# Tuning a minibinder against a SUKH-3 immunity protein

The starting design was a 64-residue minibinder with two helices joined by a loop. Its target was the SUKH-3 immunity protein of an Actinomycetes toxin-antitoxin system.

Target sequence: MIELGADPVGRIRQIFAAAVADGLRGDSVSGASDAEIDAWATGQGARAVPAAVREVLRLLGRDHGLWLAGSSLGVVAVQRQAKNHLVATLPSLGDPLVDPEGALVLVDHQSYTFHVVDGADLDLPDPPVWLVTEREGSEKRWGTVSFWFRALTPDVARLRERLEIMQELDSGRVPGWARFIEPR

Starting binder: PSLPELYNIAERLAKILEPAFPEFVEQVSSGADIIQIRRTANEMREVMGDIEYVLDEIEKEARR

Predicted starting complex, target first:
Amino acid sequence: MIELGADPVGRIRQIFAAAVADGLRGDSVSGASDAEIDAWATGQGARAVPAAVREVLRLLGRDHGLWLAGSSLGVVAVQRQAKNHLVATLPSLGDPLVDPEGALVLVDHQSYTFHVVDGADLDLPDPPVWLVTEREGSEKRWGTVSFWFRALTPDVARLRERLEIMQELDSGRVPGWARFIEPR
Amino acid sequence: PSLPELYNIAERLAKILEPAFPEFVEQVSSGADIIQIRRTANEMREVMGDIEYVLDEIEKEARR
Repeated sequence: MIELGADPVGRIRQIFAAAVADGLRGDSVSGASDAEIDAWATGQGARAVPAAVREVLRLLGRDHGLWLAGSSLGVVAVQRQAKNHLVATLPSLGDPLVDPEGALVLVDHQSYTFHVVDGADLDLPDPPVWLVTEREGSEKRWGTVSFWFRALTPDVARLRERLEIMQELDSGRVPGWARFIEPR
Repeated sequence: PSLPELYNIAERLAKILEPAFPEFVEQVSSGADIIQIRRTANEMREVMGDIEYVLDEIEKEARR
């Protein structure tokens, strides 16, 4: 019996597998262990890790590779200091979260934009994700972590198509992100 | 590559760029996440750079 629509872990695995099928190098990312994920969440003061969040971090939690060039994601890069910056900015935005102290920061973009799961939502398997931007505002931007992950997933097929076109020139032009893509 | 091949490459790059601009406009107009906006803007900049390179190659091939 397949439980459609109730399996965010399966959806996240399918999204990642599709990226690999489109040409993402499997060794361009590295996942975090459950022990690393638990320590990371505890270090932020979060009481739990939603199943969807855990699966994303199992896939790419130590090194996200191509996913968020220019931003911090994962158990190494996003630590207590990102959480402290988030908590410091929330009052100026009208205290939008129910449990900011227990919130889980997924992404830290230069200490002014954050992707966050409210601490009140951590017992949901696939909770909403908030976009919080210093001096601008906050919004429950993604209805679920699995949708957030799909939205952040690079279009690997399109990137590989660009590489293939430029390789026809035999120019030696190779963008930095090409190292994440299997040539065809 | 020959002149026809270079023009074909330029066209294929332009077709990659074609949907990126309205996507960028929509993202900015709707207040999308800055990470998303920067990803689209960077793609446009990179593809335009690739197009400029191909145009230089066309000029070289034409002058031969």

Below, residues numbered up to 64 are the binder's, and all higher numbers are the target's. Both binder helices lay against the target stretch from R158 to L169. I9, L13 and I16 packed there, while E43, E46 and D50 formed salt bridges with R158, R162 and R173, respectively. The binder's loop and the start of its second helix reached the target's strands around H109, H115 and W142.

Every structure and binding outcome here was computed, not measured. Each variant was built on the best design so far, called the parent, and compared with it.

## 1. Positions 19 and 27

The first variant changed P to K at position 19 and Q to L at position 27. P19 had grazed R158, and Q27 had no lasting target contact.

Predicted affinity rose, and this variant became the parent. Neither new residue gained contacts, but E23 now formed a salt bridge with R158, despite nearing the like-charged D155. Removing a helical proline may have let the first helix settle differently.

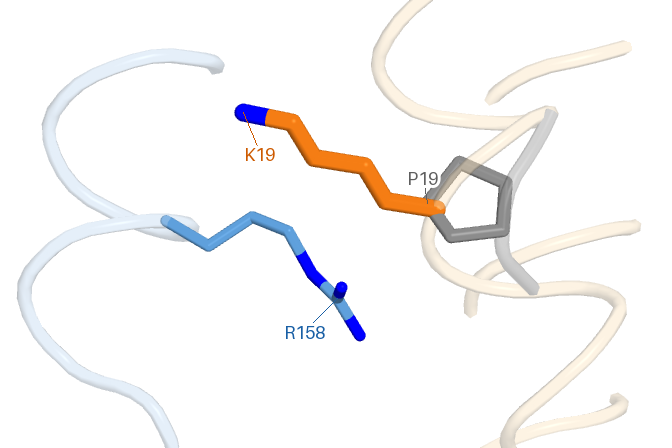
P to K at position 19 beside R158, with the old side chain gray, the new one orange and target residues blue. Throughout, dashed lines are the polar contacts of just the one model drawn; some don't hold up in repeat predictions, and the text doesn't count them.

## 2. Positions 23 and 46

E became R at both positions 23 and 46. E23 had paired with R158, while E46 had paired with R162 and hydrogen-bonded to W177.

The modelled interaction got much weaker. R23 made no stable contact, and R46 only brushed its former partners. Positive charges facing target arginines were the likely problem.

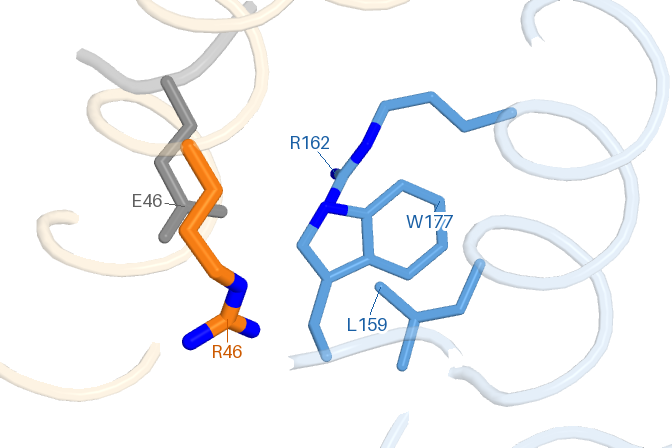
E to R at position 46, with L159, R162 and W177.

## 3. Positions 36 and 43

The substitutions were Q to L at position 36 and E to Q at position 43. Q36 had touched L152 and hydrogen-bonded to the A151 backbone; E43 had bridged R158 and R162.

The pair was predicted to be harmless, and the parent stayed. L36 packed on A151 and L152, while Q43 lost both salt bridges. A new bridge from D50 to R162 may have compensated.

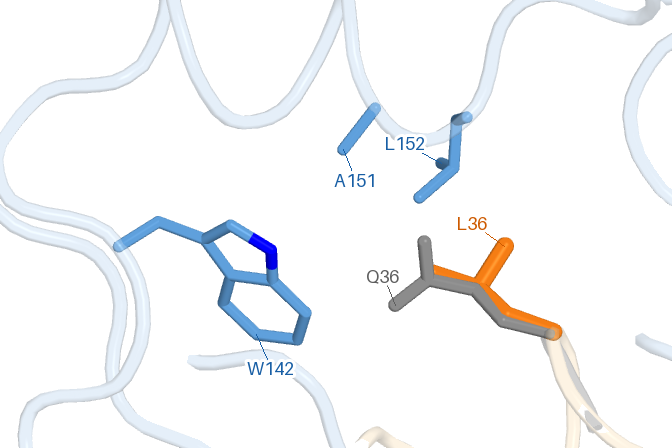
Q to L at position 36, near W142, A151 and L152.

## 4. Positions 1 and 53

Next came P to R at position 1 and Y to M at position 53. P1 had skimmed E168 and L169; Y53 had rested on L169, S171 and R173.

Predicted affinity held level, leaving the parent in place. R1 hydrogen-bonded to the L169 backbone, and M53 packed on M166, L169 and R173, but D50 lost its bridge to R173. Gains and losses perhaps cancelled.

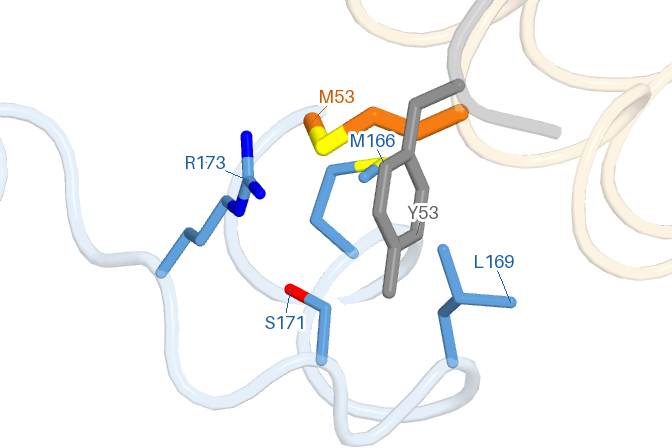
Y to M at position 53, among M166, L169, S171 and R173.

## 5. Positions 1 and 20

This variant changed P to N at position 1 and A to I at position 20. P1 had made only light contact with E168 and L169, as had A20 with R158.

The calculation favored it, and both substitutions were carried forward. N1 hydrogen-bonded to the backbone of E168 and D170, and the larger I20 packed against R158. Either could have supplied the gain.

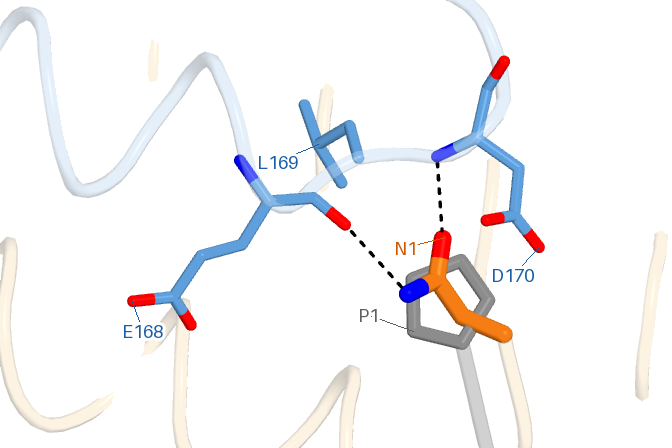
P to N at position 1, beside E168, L169 and D170.

## 6. Positions 23 and 32

E became D at position 23, and A became G at position 32. E23 had paired with R158, and A32 had grazed R141.

The modelled interaction was essentially unchanged, so neither was kept. D23 preserved the salt bridge and G32 still grazed R141, suggesting that a shorter acid sufficed.

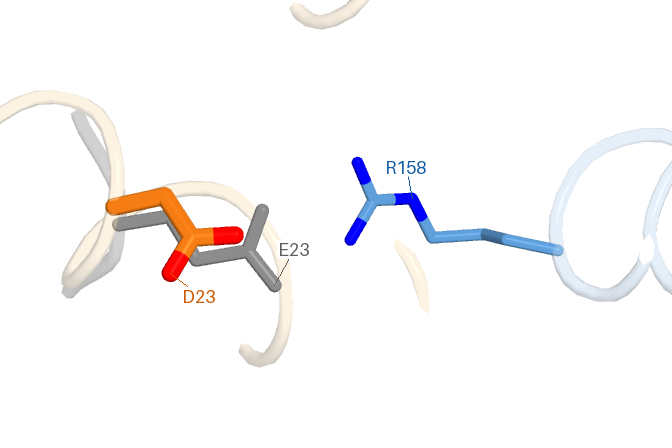
E to D at position 23, with R158.

## 7. Positions 23 and 46

Here E went to Y at position 23 and E to K at position 46. The glutamates had paired with R158 and R162, respectively.

Predicted affinity fell. Y23 found no steady partner, and K46 scarcely reached R162. As in variant 2, losing two acids that complemented target arginines was the probable cause.

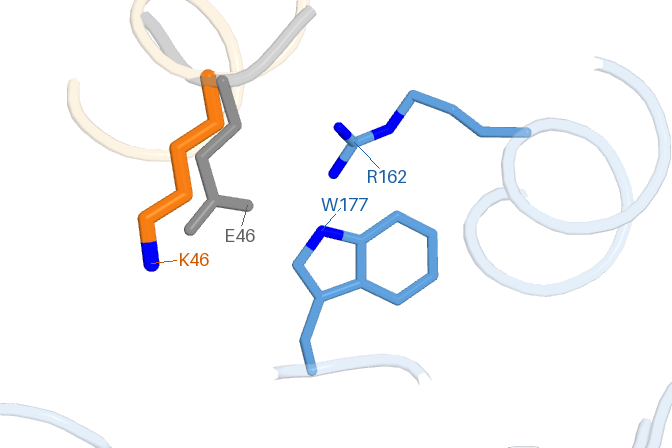
E to K at position 46, near R162 and W177.

## 8. Positions 13 and 32

The substitutions were L to Y at position 13 and A to D at position 32. L13 had packed on R162, I165 and M166, while A32 lay at the edge of R141.

The calculation was indifferent, and the parent remained. Y13 packed only on I165, and N1 lost its bonds to D170. A new salt bridge from D32 to R141 possibly offset this.

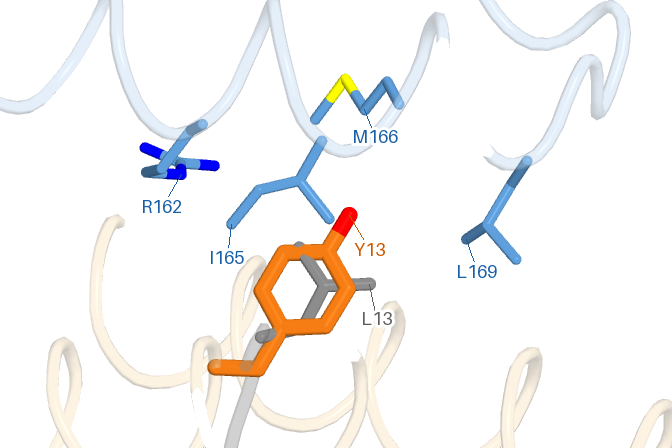
L to Y at position 13, with R162, I165, M166 and L169.

## 9. Positions 35 and 54

This variant changed I to K at position 35 and V to K at position 54. I35 had leaned on H109, and V54 on L169.

The pair was predicted to be very harmful. No reliable binding arrangement emerged, so new contacts could not be read. Burying charge where nonpolar side chains had packed was plausibly costly.

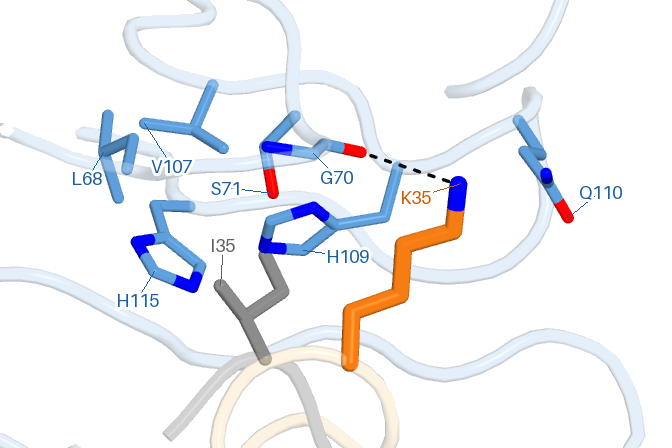
I to K at position 35, near L68, V107, H109 and H115.

## 10. Positions 33 and 46

D became N at position 33, and E became K at position 46. D33 had hydrogen-bonded to H115 and packed on L131 and W142; E46 had paired with R162.

The variant was predicted to diminish binding. N33 kept the packing but lost the hydrogen bond, and K46 again lacked the salt bridge. Either loss could have been responsible.

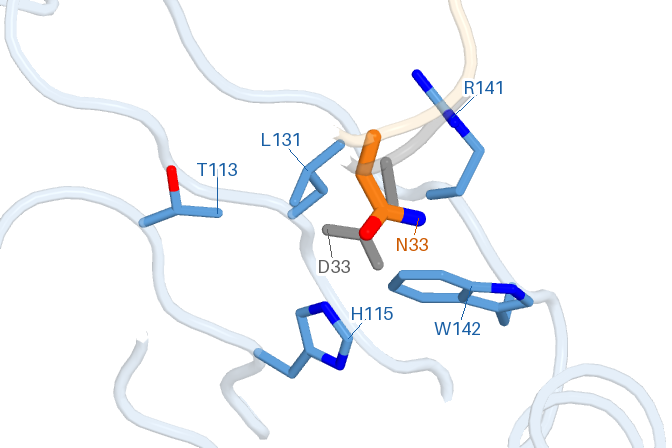
D to N at position 33, with H115, L131 and W142.

## 11. Positions 13 and 16

Next were L to K at position 13 and I to F at position 16. L13 had covered R162, I165 and M166, and I16 had covered R158, E161 and R162.

The calculation strongly disfavored this variant and could not place it with confidence. Lysine may have suited the nonpolar patch poorly, or phenylalanine may have crowded the target helix.

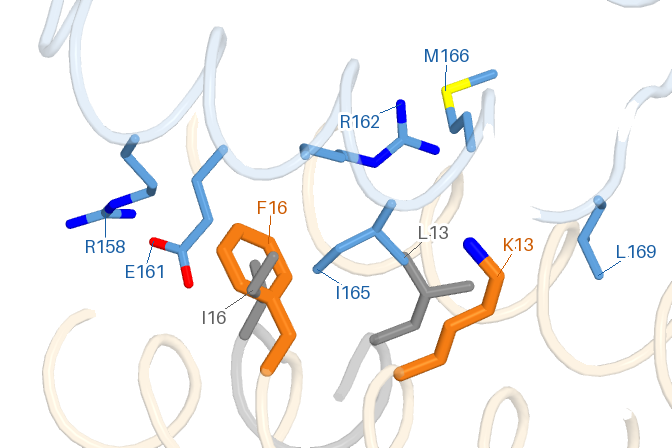
L to K at position 13 and I to F at position 16, facing R158, R162, I165 and M166.

## 12. Positions 9 and 16

I went to R at position 9 and I to V at position 16. I9 had packed on I165, E168 and L169, and I16 on R158, E161 and R162.

The modelled interaction got weaker. R9 hydrogen-bonded to the backbone of I165 and Q167, V16 lost touch with E161, and N1 lost its hydrogen bonds. The long arginine may have disturbed packing near the binder's N-terminus.

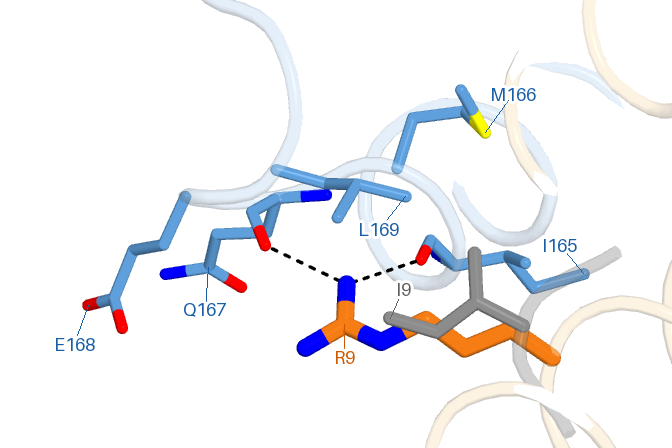
R in place of I at position 9, beside I165, Q167, E168 and L169.

## 13. Positions 32 and 43

The substitutions were A to S at position 32 and E to K at position 43. A32 had brushed R141, and E43 had paired with R158.

Predicted affinity fell. S32 behaved like alanine, while K43 lost the bridge and hardly met R162. Since glutamine had been tolerated at position 43, repulsion from the arginines seemed likelier than the lost bridge alone.

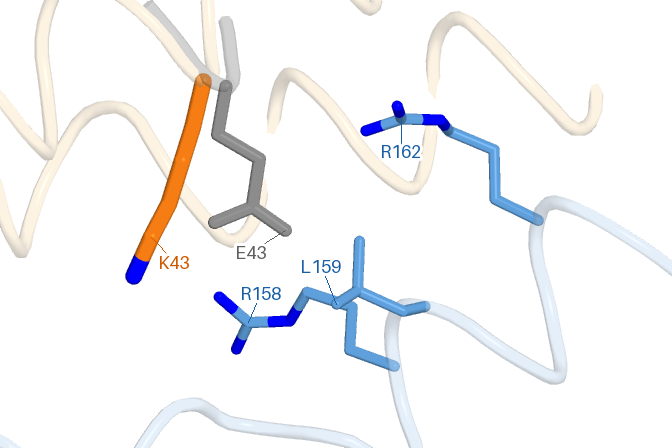
E to K at position 43, with R158, L159 and R162.

## 14. Positions 16 and 38

This variant changed I to V at position 16 and R to E at position 38. I16 had packed on R158, E161 and R162; R38 had just reached H109.

The pair was predicted to boost binding and became the parent. E38 hydrogen-bonded to H109, V16 still packed on both arginines, and E43 added a bridge to R162. Valine's return here pointed toward R9 as the trouble in variant 12, although neither substitution was tested alone.

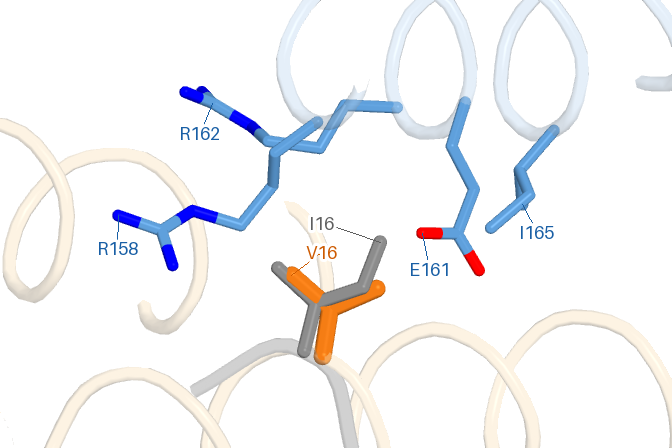
I to V at position 16, against R158, E161, R162 and I165.

## 15. Positions 36 and 47

Q became E at position 36, and V became A at position 47. Q36 had bonded to the A151 backbone and touched L152; V47 had packed on R162.

The calculation disfavored the variant. E36 lost the hydrogen bond, probably because a carboxylate cannot donate to a backbone carbonyl. A47 still touched R162, but E43 lost its bridge there.

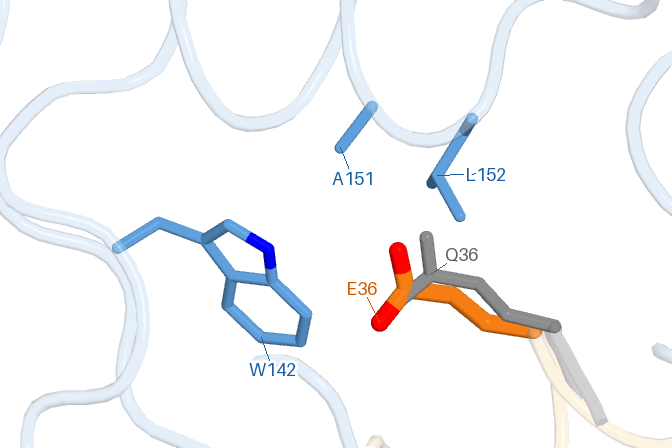
Q to E at position 36, near W142, A151 and L152.

## 16. Positions 39 and 50

Here R went to Q at position 39 and D to E at position 50. R39 had hydrogen-bonded to the backbone of W67 and L152; D50 had touched M166 and paired with R173.

The substitutions were predicted to be harmful together. Q39 merely packed on L68, apparently too short to span both backbone sites. E50 traded R173 for R162.

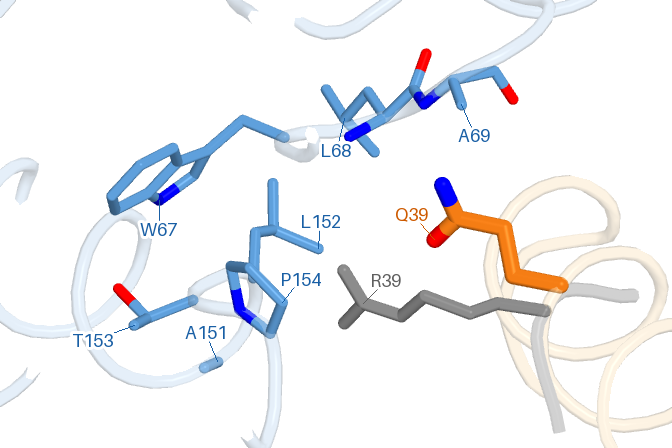
R to Q at position 39, with W67, L68 and L152.

## 17. Positions 9 and 35

The substitutions were I to A at position 9 and I to N at position 35. I9 had packed on E168 and L169, and I35 on H109.

Predicted affinity fell sharply. A9 touched only L169, and N1 lost its bonds to E168 and D170. N35 gained a hydrogen bond to H109, which apparently could not make up for removing two isoleucines.

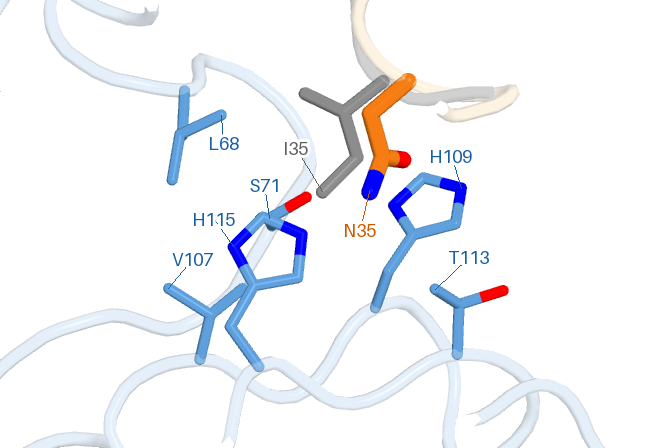
I to N at position 35, among L68, V107, H109 and H115.

## What the target asks of a binder

Variant 14 was the best design, with a confidently modelled interface and predicted binding far stronger than at the start. It carried N1, V16, K19, I20, L27 and E38.

Final binder: NSLPELYNIAERLAKVLEKIFPEFVELVSSGADIIQIERTANEMREVMGDIEYVLDEIEKEARR

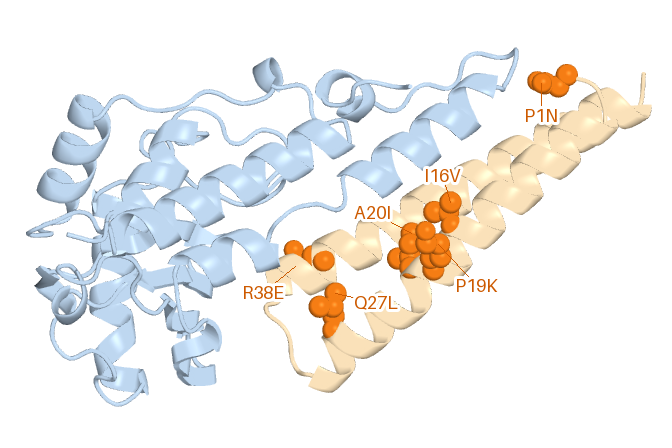
The final complex, with the target pale blue, the binder pale orange and side chains that differ from the start as orange spheres.

Because substitutions came in pairs, preferences at single positions are inferences. The predictions favor nonpolar side chains at positions 9, 13 and 54, against I165, M166 and L169, and at position 35, against H109. They favor aliphatic residues at 16 and 20 beside R158, and acids at 23, 43, 46 and 50 facing the target's arginines, although glutamine was tolerated at 43. The preferred design also used N1, Q36 and R39 to hydrogen-bond to the target backbone, and D33 and E38 to engage its histidines.

The predictions argue against positive charge at 43 or 46, charged or polar replacements for the nonpolar contacts, and shortening R39.